# Fitting a nanobody to a helical surface of an Acidobacteriota protein

A surface that mixes hydrocarbon with charge makes competing demands on a partner, which must cover the nonpolar groups without stranding the polar ones away from water. The site on this target, a glycosyltransferase subfamily 4-like N-terminal domain-containing protein from an Acidobacteriota bacterium, posed that problem. Its helices displayed leucine, isoleucine and valine among basic residues, next to a loop bearing phenylalanine and tyrosine.

Target sequence: MKPCVLHLVDSFHQGGTERQALQLVRLLHEAGEYRVRMACLSGEGALRYEAERLELGEIPGFPLKSFYDANAVKQLRRLVHFIRAEEIELIHTHDFYTNIFGMTAAKLARTRHEKSSPFITDWIRRA

Starting nanobody (VHH): EVQLVESGGGLVQPGGSLRLSCAASGRTDDGVQMGWYRQAPGKGRELVAGIWEIVGLTGYADSVKGRFTISRDNAKNTLYLQMNSLRPEDTAVYYCAFITIDDDPGNIRDARYWGQGTLVTVSS

Predicted starting complex, target first:
Amino acid sequence: MKPCVLHLVDSFHQGGTERQALQLVRLLHEAGEYRVRMACLSGEGALRYEAERLELGEIPGFPLKSFYDANAVKQLRRLVHFIRAEEIELIHTHDFYTNIFGMTAAKLARTRHEKSSPFITDWIRRA
Amino acid sequence: EVQLVESGGGLVQPGGSLRLSCAASGRTDDGVQMGWYRQAPGKGRELVAGIWEIVGLTGYADSVKGRFTISRDNAKNTLYLQMNSLRPEDTAVYYCAFITIDDDPGNIRDARYWGQGTLVTVSS
């Protein structure tokens, strides 16, 4: 089975980071060497429909209001479950908030699951 | 399965400083956040400062921003709260909290562990 890569974006608003993330997702999907999935902290933004047109599967949202309330822990738990269930092997994050949320989830997905541990790469530095 | 022991509370004059410590022991590898909470007489427990365990992001209640600093010593598994420019309204019992992720399949909930608290009194 092809390794699965998750791209975690903050939102789908029109920004340089969001456009670069979407271009990378499209190219990786078209190259065919990886299963590619997307997820978001907010499902809002004009680029959402372009992401959906890639037909990568559902794009789950993990809405946050604060990093320090019970909801933040709930959303983090949901992301950890998604990582484990989809057997995500690599997480690409594209901004400050997705780095924080994604790195935490990837580490926690490893903690009680020896076989599938995603690696994190910050594509912003490489673009 | 996590034990938390707070220390460093006491009586201090307005404008003074204290440093609180919270030593964590037990199973800490599934920690999401640690934080300092406080409870004044007749009030509910409120977040003072928090830190995300893995990435180190900190956050503060507006009432303490600029005066308090949360930090962590990973080698000692100890959380600190440096409290400067203390005011009478900072008088409270301060609690350390450790929030973990529950990995029970199909059950999503917070697991929160609390210390017993350390009293801070700011008075002339």
């Amino acid at each position: 089975m092809k390794p699965c890569v998750l791209h975690l974006v903050d939102s789908f608003h029109q920004g340089g980071t969001e456009r670069q993330a979407l271009q990378l997702v499209r190219l990786l999907h078209e190259a065919g060497e990886y299963r590619v999935r997307m997820a978001c902290l907010s499902g809002e933004g004009a680029l959402r429909y372009e992401a959906e047109r890639l037909e990568l599967g559902e794009i789950p949202g993990f809405p946050l209001k604060s990093f320090y309330d019970a909801n933040a822990v709930k959303q983090l738990r949901r992301l950890v479950h998604f990582i484990r269930a989809e057997e995500i092997e690599l997480i690409h994050t594209h901004d400050f908030y997705t780095n924080i949320f994604g790195m935490t989830a990837a580490k926690l997905a490893r903690t009680r699951h020896e076989k599938s541990s995603p690696f994190i790469t910050d594509w912003i530095r490489r673009a | 399965e996590v034990q938390l022991v707070e220390s460093g509370g006491g009586l201090v004059q307005p404008g003074g400083s204290l440093r609180l410590s919270c030593a964590a022991s037990g199973r800490t590898d599934d920690g999401v956040q640690m934080g300092w909470y406080r409870q004044a007489p007749g009030k509910g427990r409120e977040l003072v400062a928090g830190i995300w365990e893995i990435v180190g992001l900190t956050g503060y209640a507006d009432s303490v921003k600029g005066r308090f600093t949360i930090s962590r010593d990973n080698a000692k598994n100890t959380l600190y709260l440096q409290m400067n420019s203390l005011r009478p309204e900072d008088t409270a019992v301060y609690y350390c909290a450790f929030i973990t992720i529950d990995d029970d399949p199909g059950n999503i909930r917070d697991a929160r562990y609390w210390g017993q608290g350390t009293l801070v009194t700011v008075s002339s």

Residues are numbered sequentially along each chain, without an antibody numbering scheme. All structures and outcomes here were predicted by computation, and none was measured. Each candidate carried one change and was compared with the template, the best design up to that point, beginning with the starting nanobody.

## V32→G

The first candidate removed the side chain of V32, a CDR1 residue that rested against target L76. The modelled interaction became much weaker. No reliable pose emerged, but glycine probably left a nonpolar patch uncovered and may also have loosened the loop.

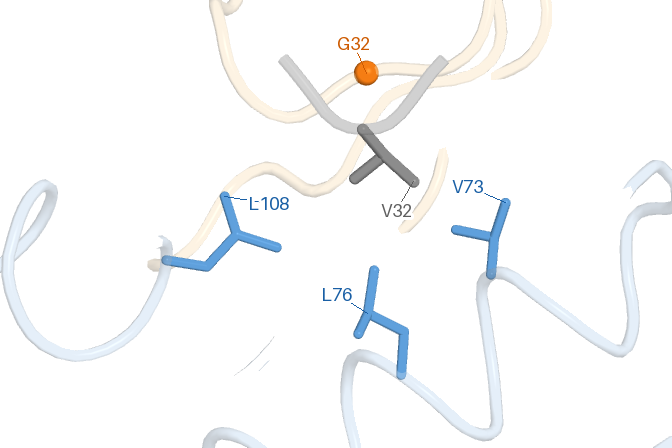
V32→G beside target V73, L76 and L108, with the old side chain in gray, the new in orange and target residues in blue, as in all close-ups. Each close-up shows one of several predicted models, with close polar atoms joined by dashes; only those that persist from model to model count as bonds in the text.

## G59→Y

In CDR2, G59 made a hydrogen bond from its backbone to target Y68. Putting tyrosine there weakened the modelled interaction. The candidate could not be placed with confidence; a large ring plausibly obstructed the close approach that glycine allowed.

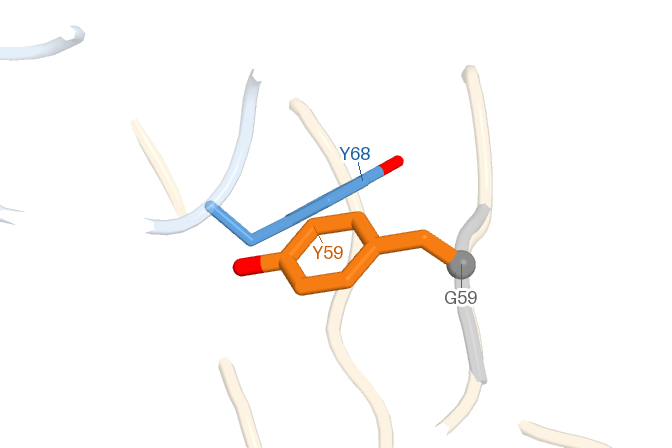
G59→Y laid onto the template's pose, with target Y68.

## I101→Q

Glutamine replaced I101 of CDR3, which lay against target L76, R77 and L108. A much weaker modelled interaction followed, with no dependable binding geometry. An amide was probably a poor substitute for branched hydrocarbon beside the target's leucines.

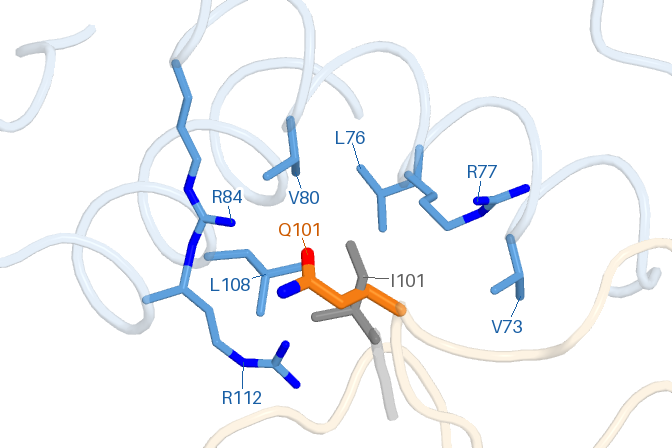
I101→Q among target residues including L76, R77 and L108.

## I101→E

The same isoleucine was changed to glutamate, bringing a negative charge to a position that touched target R77 as well as the leucines. Here too the modelled interaction was far weaker than the template's, and the pose was uncertain. Taken with the glutamine result, this suggested that nonpolar contact mattered more here than any pairing with arginine.

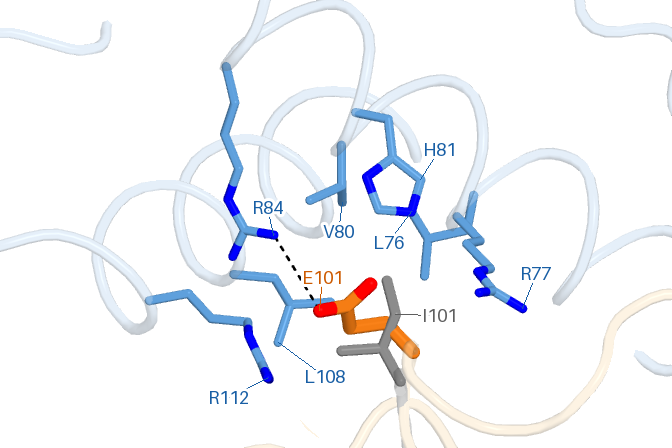
I101→E with target residues including L76, R77, R84 and L108.

## D110→Y

D110 in CDR3 touched target V73 and formed a salt bridge with target R77. With tyrosine in its place, the modelled interaction weakened sharply. There was no trustworthy pose to inspect, so the lost charge and the added bulk both remained possible causes.

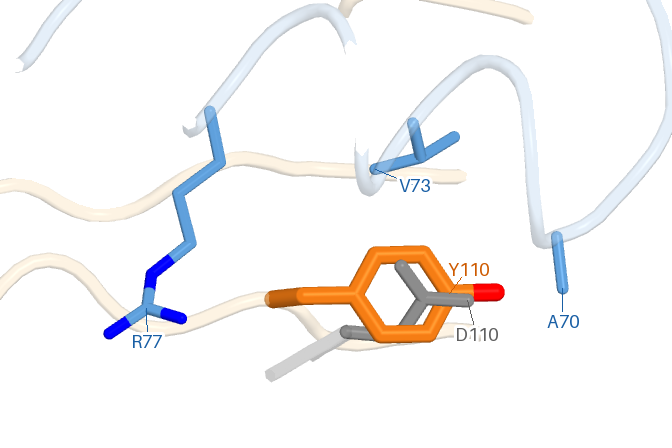
D110→Y near target A70, V73 and R77.

## W52→I

Isoleucine was substituted for W52 of CDR2, whose indole met target F67, Y68, I100 and T104 and hydrogen-bonded to the F67 backbone. The modelled interaction grew weaker. Although the new arrangement was unresolved, the smaller side chain seemed unlikely to span the target's loop and helix as tryptophan had.

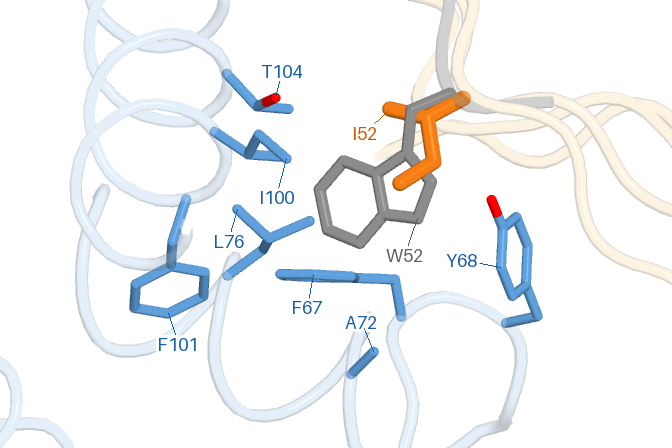
W52→I amid target residues including F67, Y68, I100 and T104.

## T100→Q

The binder's T100, in CDR3, only grazed target V73 and R77. Changing it to glutamine left the modelled interaction about as strong as before, and the template was retained. Q100 found no lasting partner on the target, consistent with a position that contributed little directly.

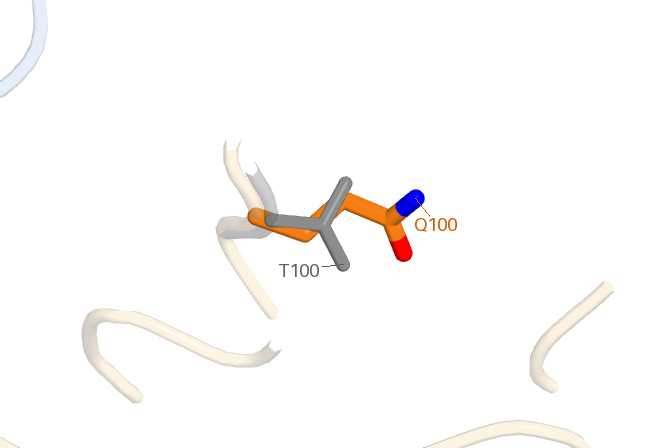
T100→Q, with no target residue near enough to draw.

## L57→S

L57 in CDR2 leaned on target F67 and I100, and its backbone hydrogen-bonded to target Y68. Serine at this position made the modelled interaction much stronger, and the candidate became the template.

S57 kept only the contact with I100, and binder W52 also lost its hydrogen bond to the F67 backbone. These losses did not explain the gain. One possibility was that a smaller side chain let CDR2 settle with less crowding.

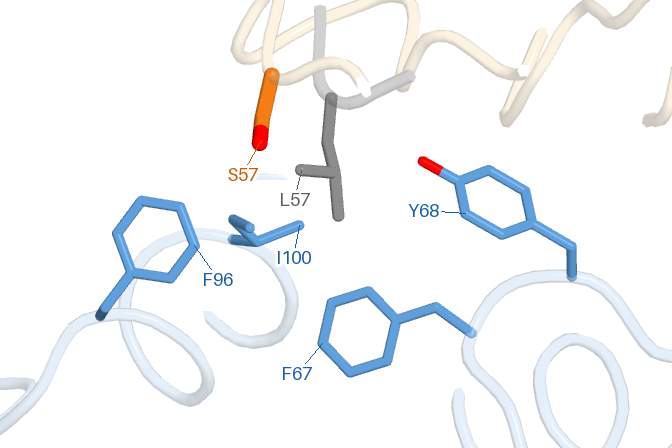
L57→S beside target F67, Y68, F96 and I100.

## Q33→L

On the S57 template, leucine replaced Q33 of CDR1, which hydrogen-bonded to the backbone of target F67 and lay against Y68. The result was a much weaker modelled interaction. L33 touched target Y68 and V73, but the pose shifted and binder D102 lost a backbone hydrogen bond to target R77. Extra nonpolar contact apparently could not replace the amide's directional bond.

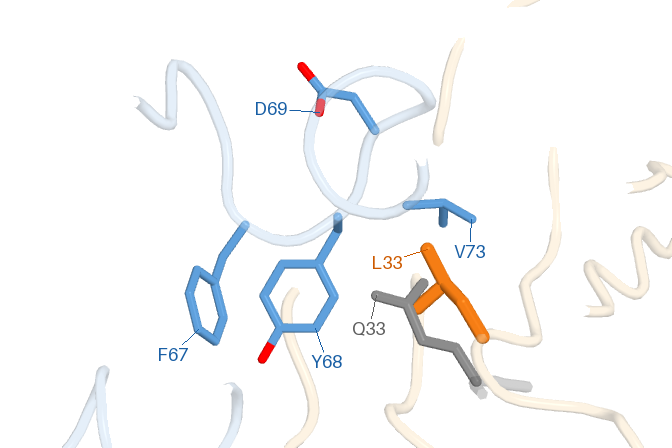
Q33→L with target F67, Y68, D69 and V73.

## I99→F

I99 in CDR3, which just brushed target V73, was enlarged to phenylalanine. This greatly weakened the modelled interaction. The ring made fuller contact with V73, yet the bond between the binder's D102 backbone and target R77 disappeared. Accommodating the ring may have displaced the rest of the loop.

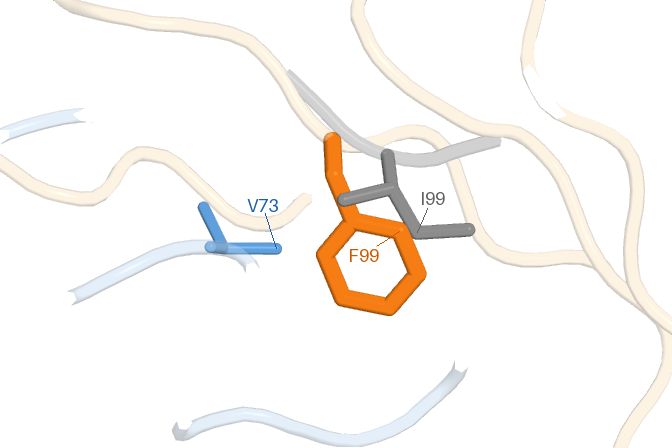
I99→F next to target V73.

## G50→L

G50 in CDR2 had only marginal contact with target Y68. When it became leucine, the modelled interaction got weaker. L50 pressed against Y68, while binder Q33 lost its own contact with that residue, suggesting competition for the same space. Binder I101 gained contact with target V80, and the binder's D103 backbone bonded to target R84, but these additions evidently did not compensate.

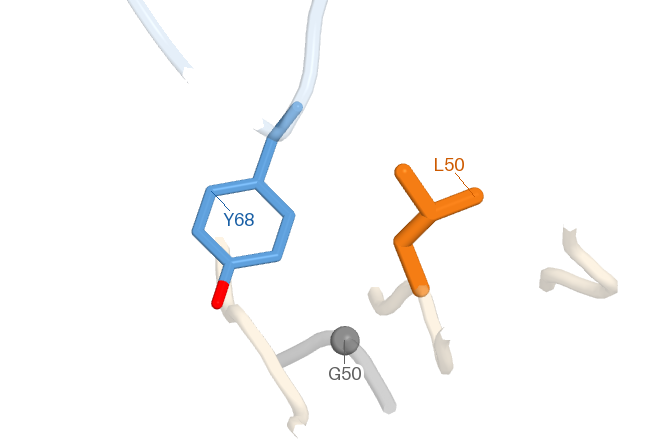
G50→L beside target Y68.

## S57→K

The template's S57, in contact with target I100, was exchanged for lysine. The modelled interaction came out far weaker. K57 still touched I100 and restored the backbone hydrogen bond to target Y68. Binder W52 regained its bond to target F67 and reached L76, and binder D30 met target R112.

The added contacts did not account for the decline. Since both leucine and lysine fared much worse than serine, small size seemed the likeliest preference at this position.

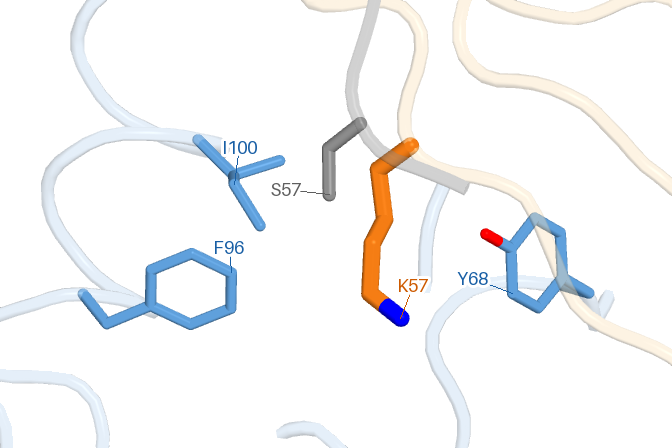
S57→K near target Y68, F96 and I100.

## A111→S

A111 in CDR3 had no persistent contact with the target. Adding a hydroxyl to make serine strengthened the modelled interaction, and this candidate, carrying both S57 and S111, became the template. S111 made no persistent contact either, so the contacts offered no explanation. An effect on the shape of CDR3 was conceivable.

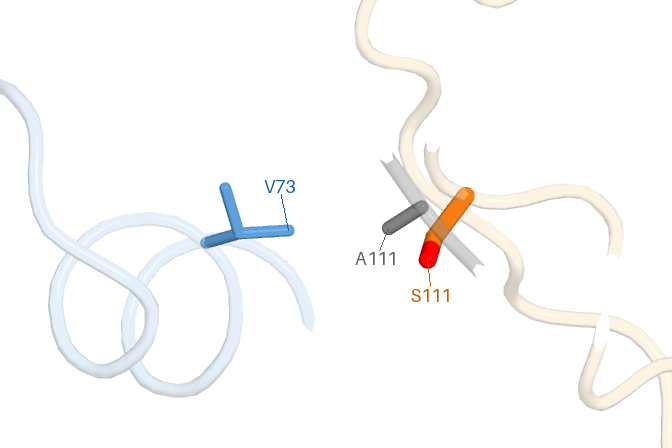
A111→S with target V73.

## I99→F on the S57/S111 template

Phenylalanine was tried again at binder I99, which still only skimmed target V73. The modelled interaction weakened greatly. This time F99 held no stable target contact, and a hydrogen bond from the binder's G50 backbone to target Y68 was lost. In both backgrounds a bond elsewhere had gone, suggesting that the ring disturbed how the binder sat.

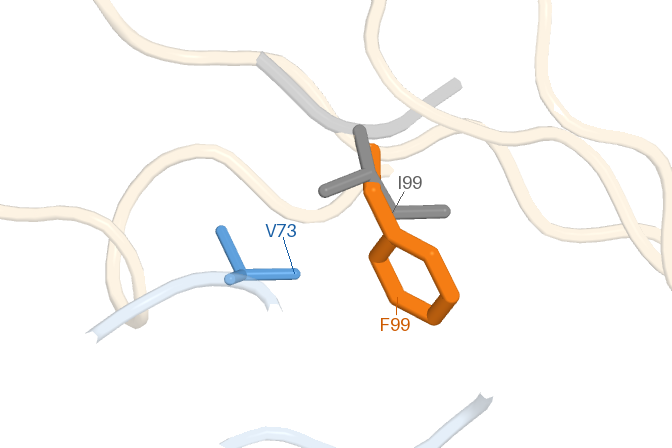
I99→F on the S57/S111 template, with target V73.

## M34→K

Lysine took the place of M34, a CDR1 residue with no regular partner on the target. The candidate's modelled interaction was much weaker. K34 also stayed clear of the target, but other contacts rearranged: binder V32 reached target L108 and binder D110 formed a salt bridge with target R77, while binder G50 lost its bond to Y68 and I101 left R77. This methionine usually points into the nanobody core, where a charge could have distorted the support for the loops.

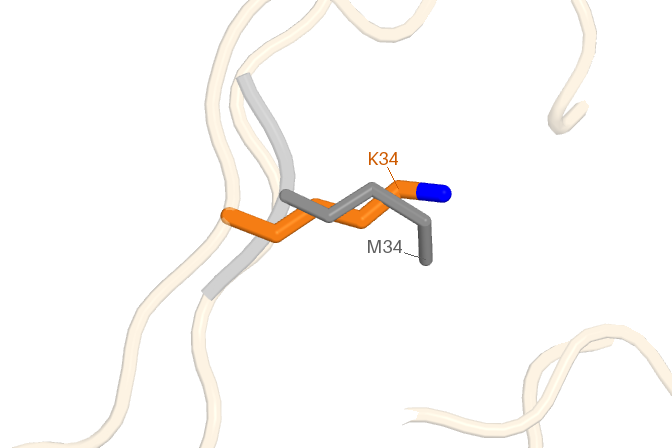
M34→K, with no target residue within drawing range.

## R112→E

The binder's own R112, in CDR3, lightly touched target D69 and A70. Reversing its charge with glutamate left the modelled interaction far weaker and the pose undetermined. Repulsion from D69 was a reasonable explanation, as was disruption of an already acidic CDR3.

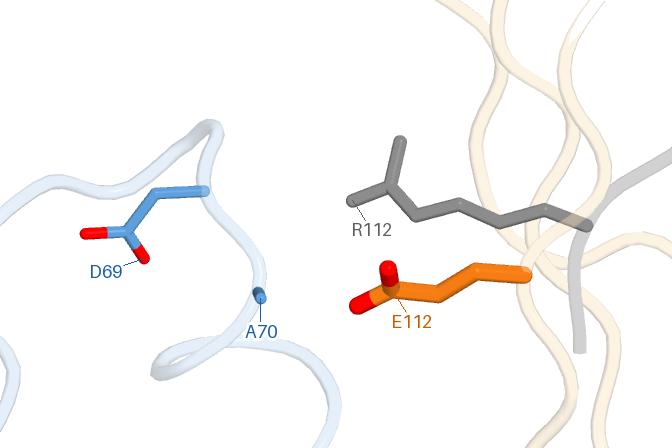
Binder R112→E near target D69 and A70.

## T58→Y

T58 of CDR2, in glancing contact with target Y68, was changed to tyrosine. A large weakening of the modelled interaction resulted. Y58 engaged Y68 no more closely, and the binder's G50 backbone lost its bond to that residue. The bulkier side chain may have nudged CDR2 out of position.

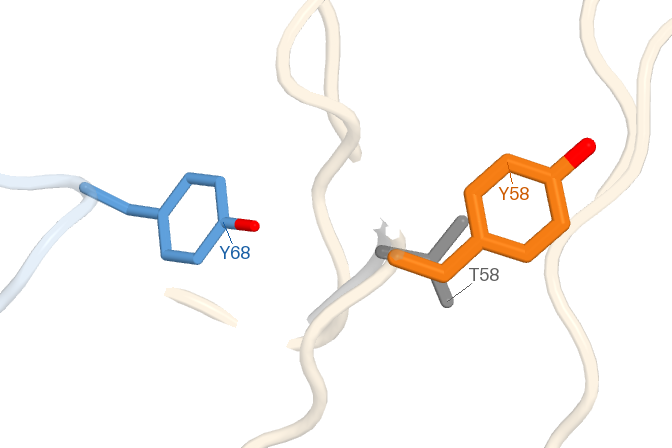
T58→Y beside target Y68.

## Q33→L on the S57/S111 template

Binder Q33 still bonded to the backbone of target F67 and rested on Y68 when leucine was tried there again. Once more, the modelled interaction became much weaker. L33 kept the Y68 contact but could not make the hydrogen bond, and binder G50 lost its bond to Y68.

Binder Y37 gained a bond to the Y68 backbone, and W52 reached target A72 and F101. That these did not offset the change reinforced the inference that the glutamine amide mattered.

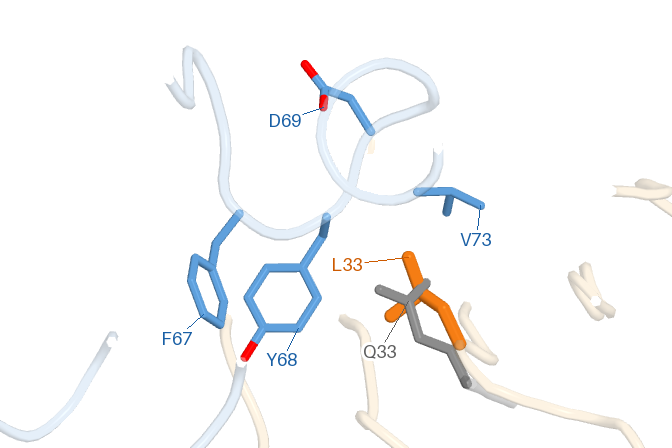
Q33→L on the S57/S111 template, with target F67, Y68, D69 and V73.

## The design carrying L57→S and A111→S

The best design overall differed from the start only by L57→S and A111→S. Its modelled interaction was much stronger than the starting nanobody's, and its interface was predicted with moderate confidence.

Final sequence: EVQLVESGGGLVQPGGSLRLSCAASGRTDDGVQMGWYRQAPGKGRELVAGIWEIVGSTGYADSVKGRFTISRDNAKNTLYLQMNSLRPEDTAVYYCAFITIDDDPGNIRDSRYWGQGTLVTVSS

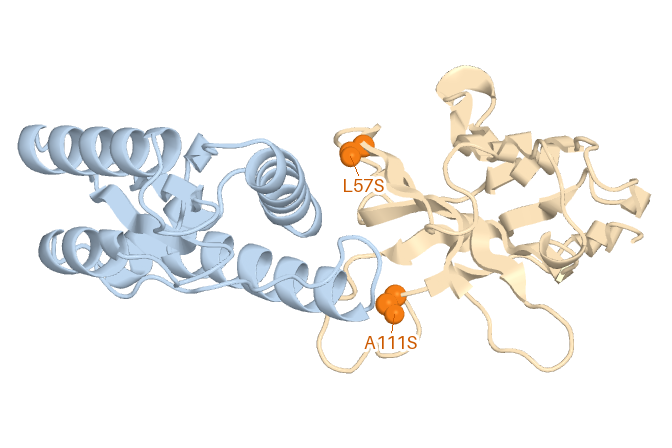
The whole final complex, with the target in pale blue, the binder in pale orange and the side chains changed from the start as orange spheres.

## What the target asked of a binder

The predictions favored nonpolar side chains over the target's helices: binder V32 against L76, and binder I101 against L76, R77 and L108. The broad ring of binder W52 linked the target's F67 and Y68 to its I100 and T104. Binder I54 and V55 extended this cover, L47 touched target Y68, and D103 formed a salt bridge with target R84, although these positions were never varied.

Around the target's aromatic loop, the predictions favored hydrogen bonding and little bulk. That meant an amide at binder position 33, glycines at 50 and 59 with their backbones bonded to target Y68, and a small serine at 57. Serine was also preferred to alanine at binder position 111, for reasons the contacts did not reveal.

The models disfavored glutamine or glutamate at binder position 101, aromatic replacements at 58, 99 and 110, lysine at 34 or 57, and charge reversal at 112. Several candidates gained contacts while their modelled interaction weakened, so the predictions favored preserving the fit around target F67 and Y68 over simply adding contact.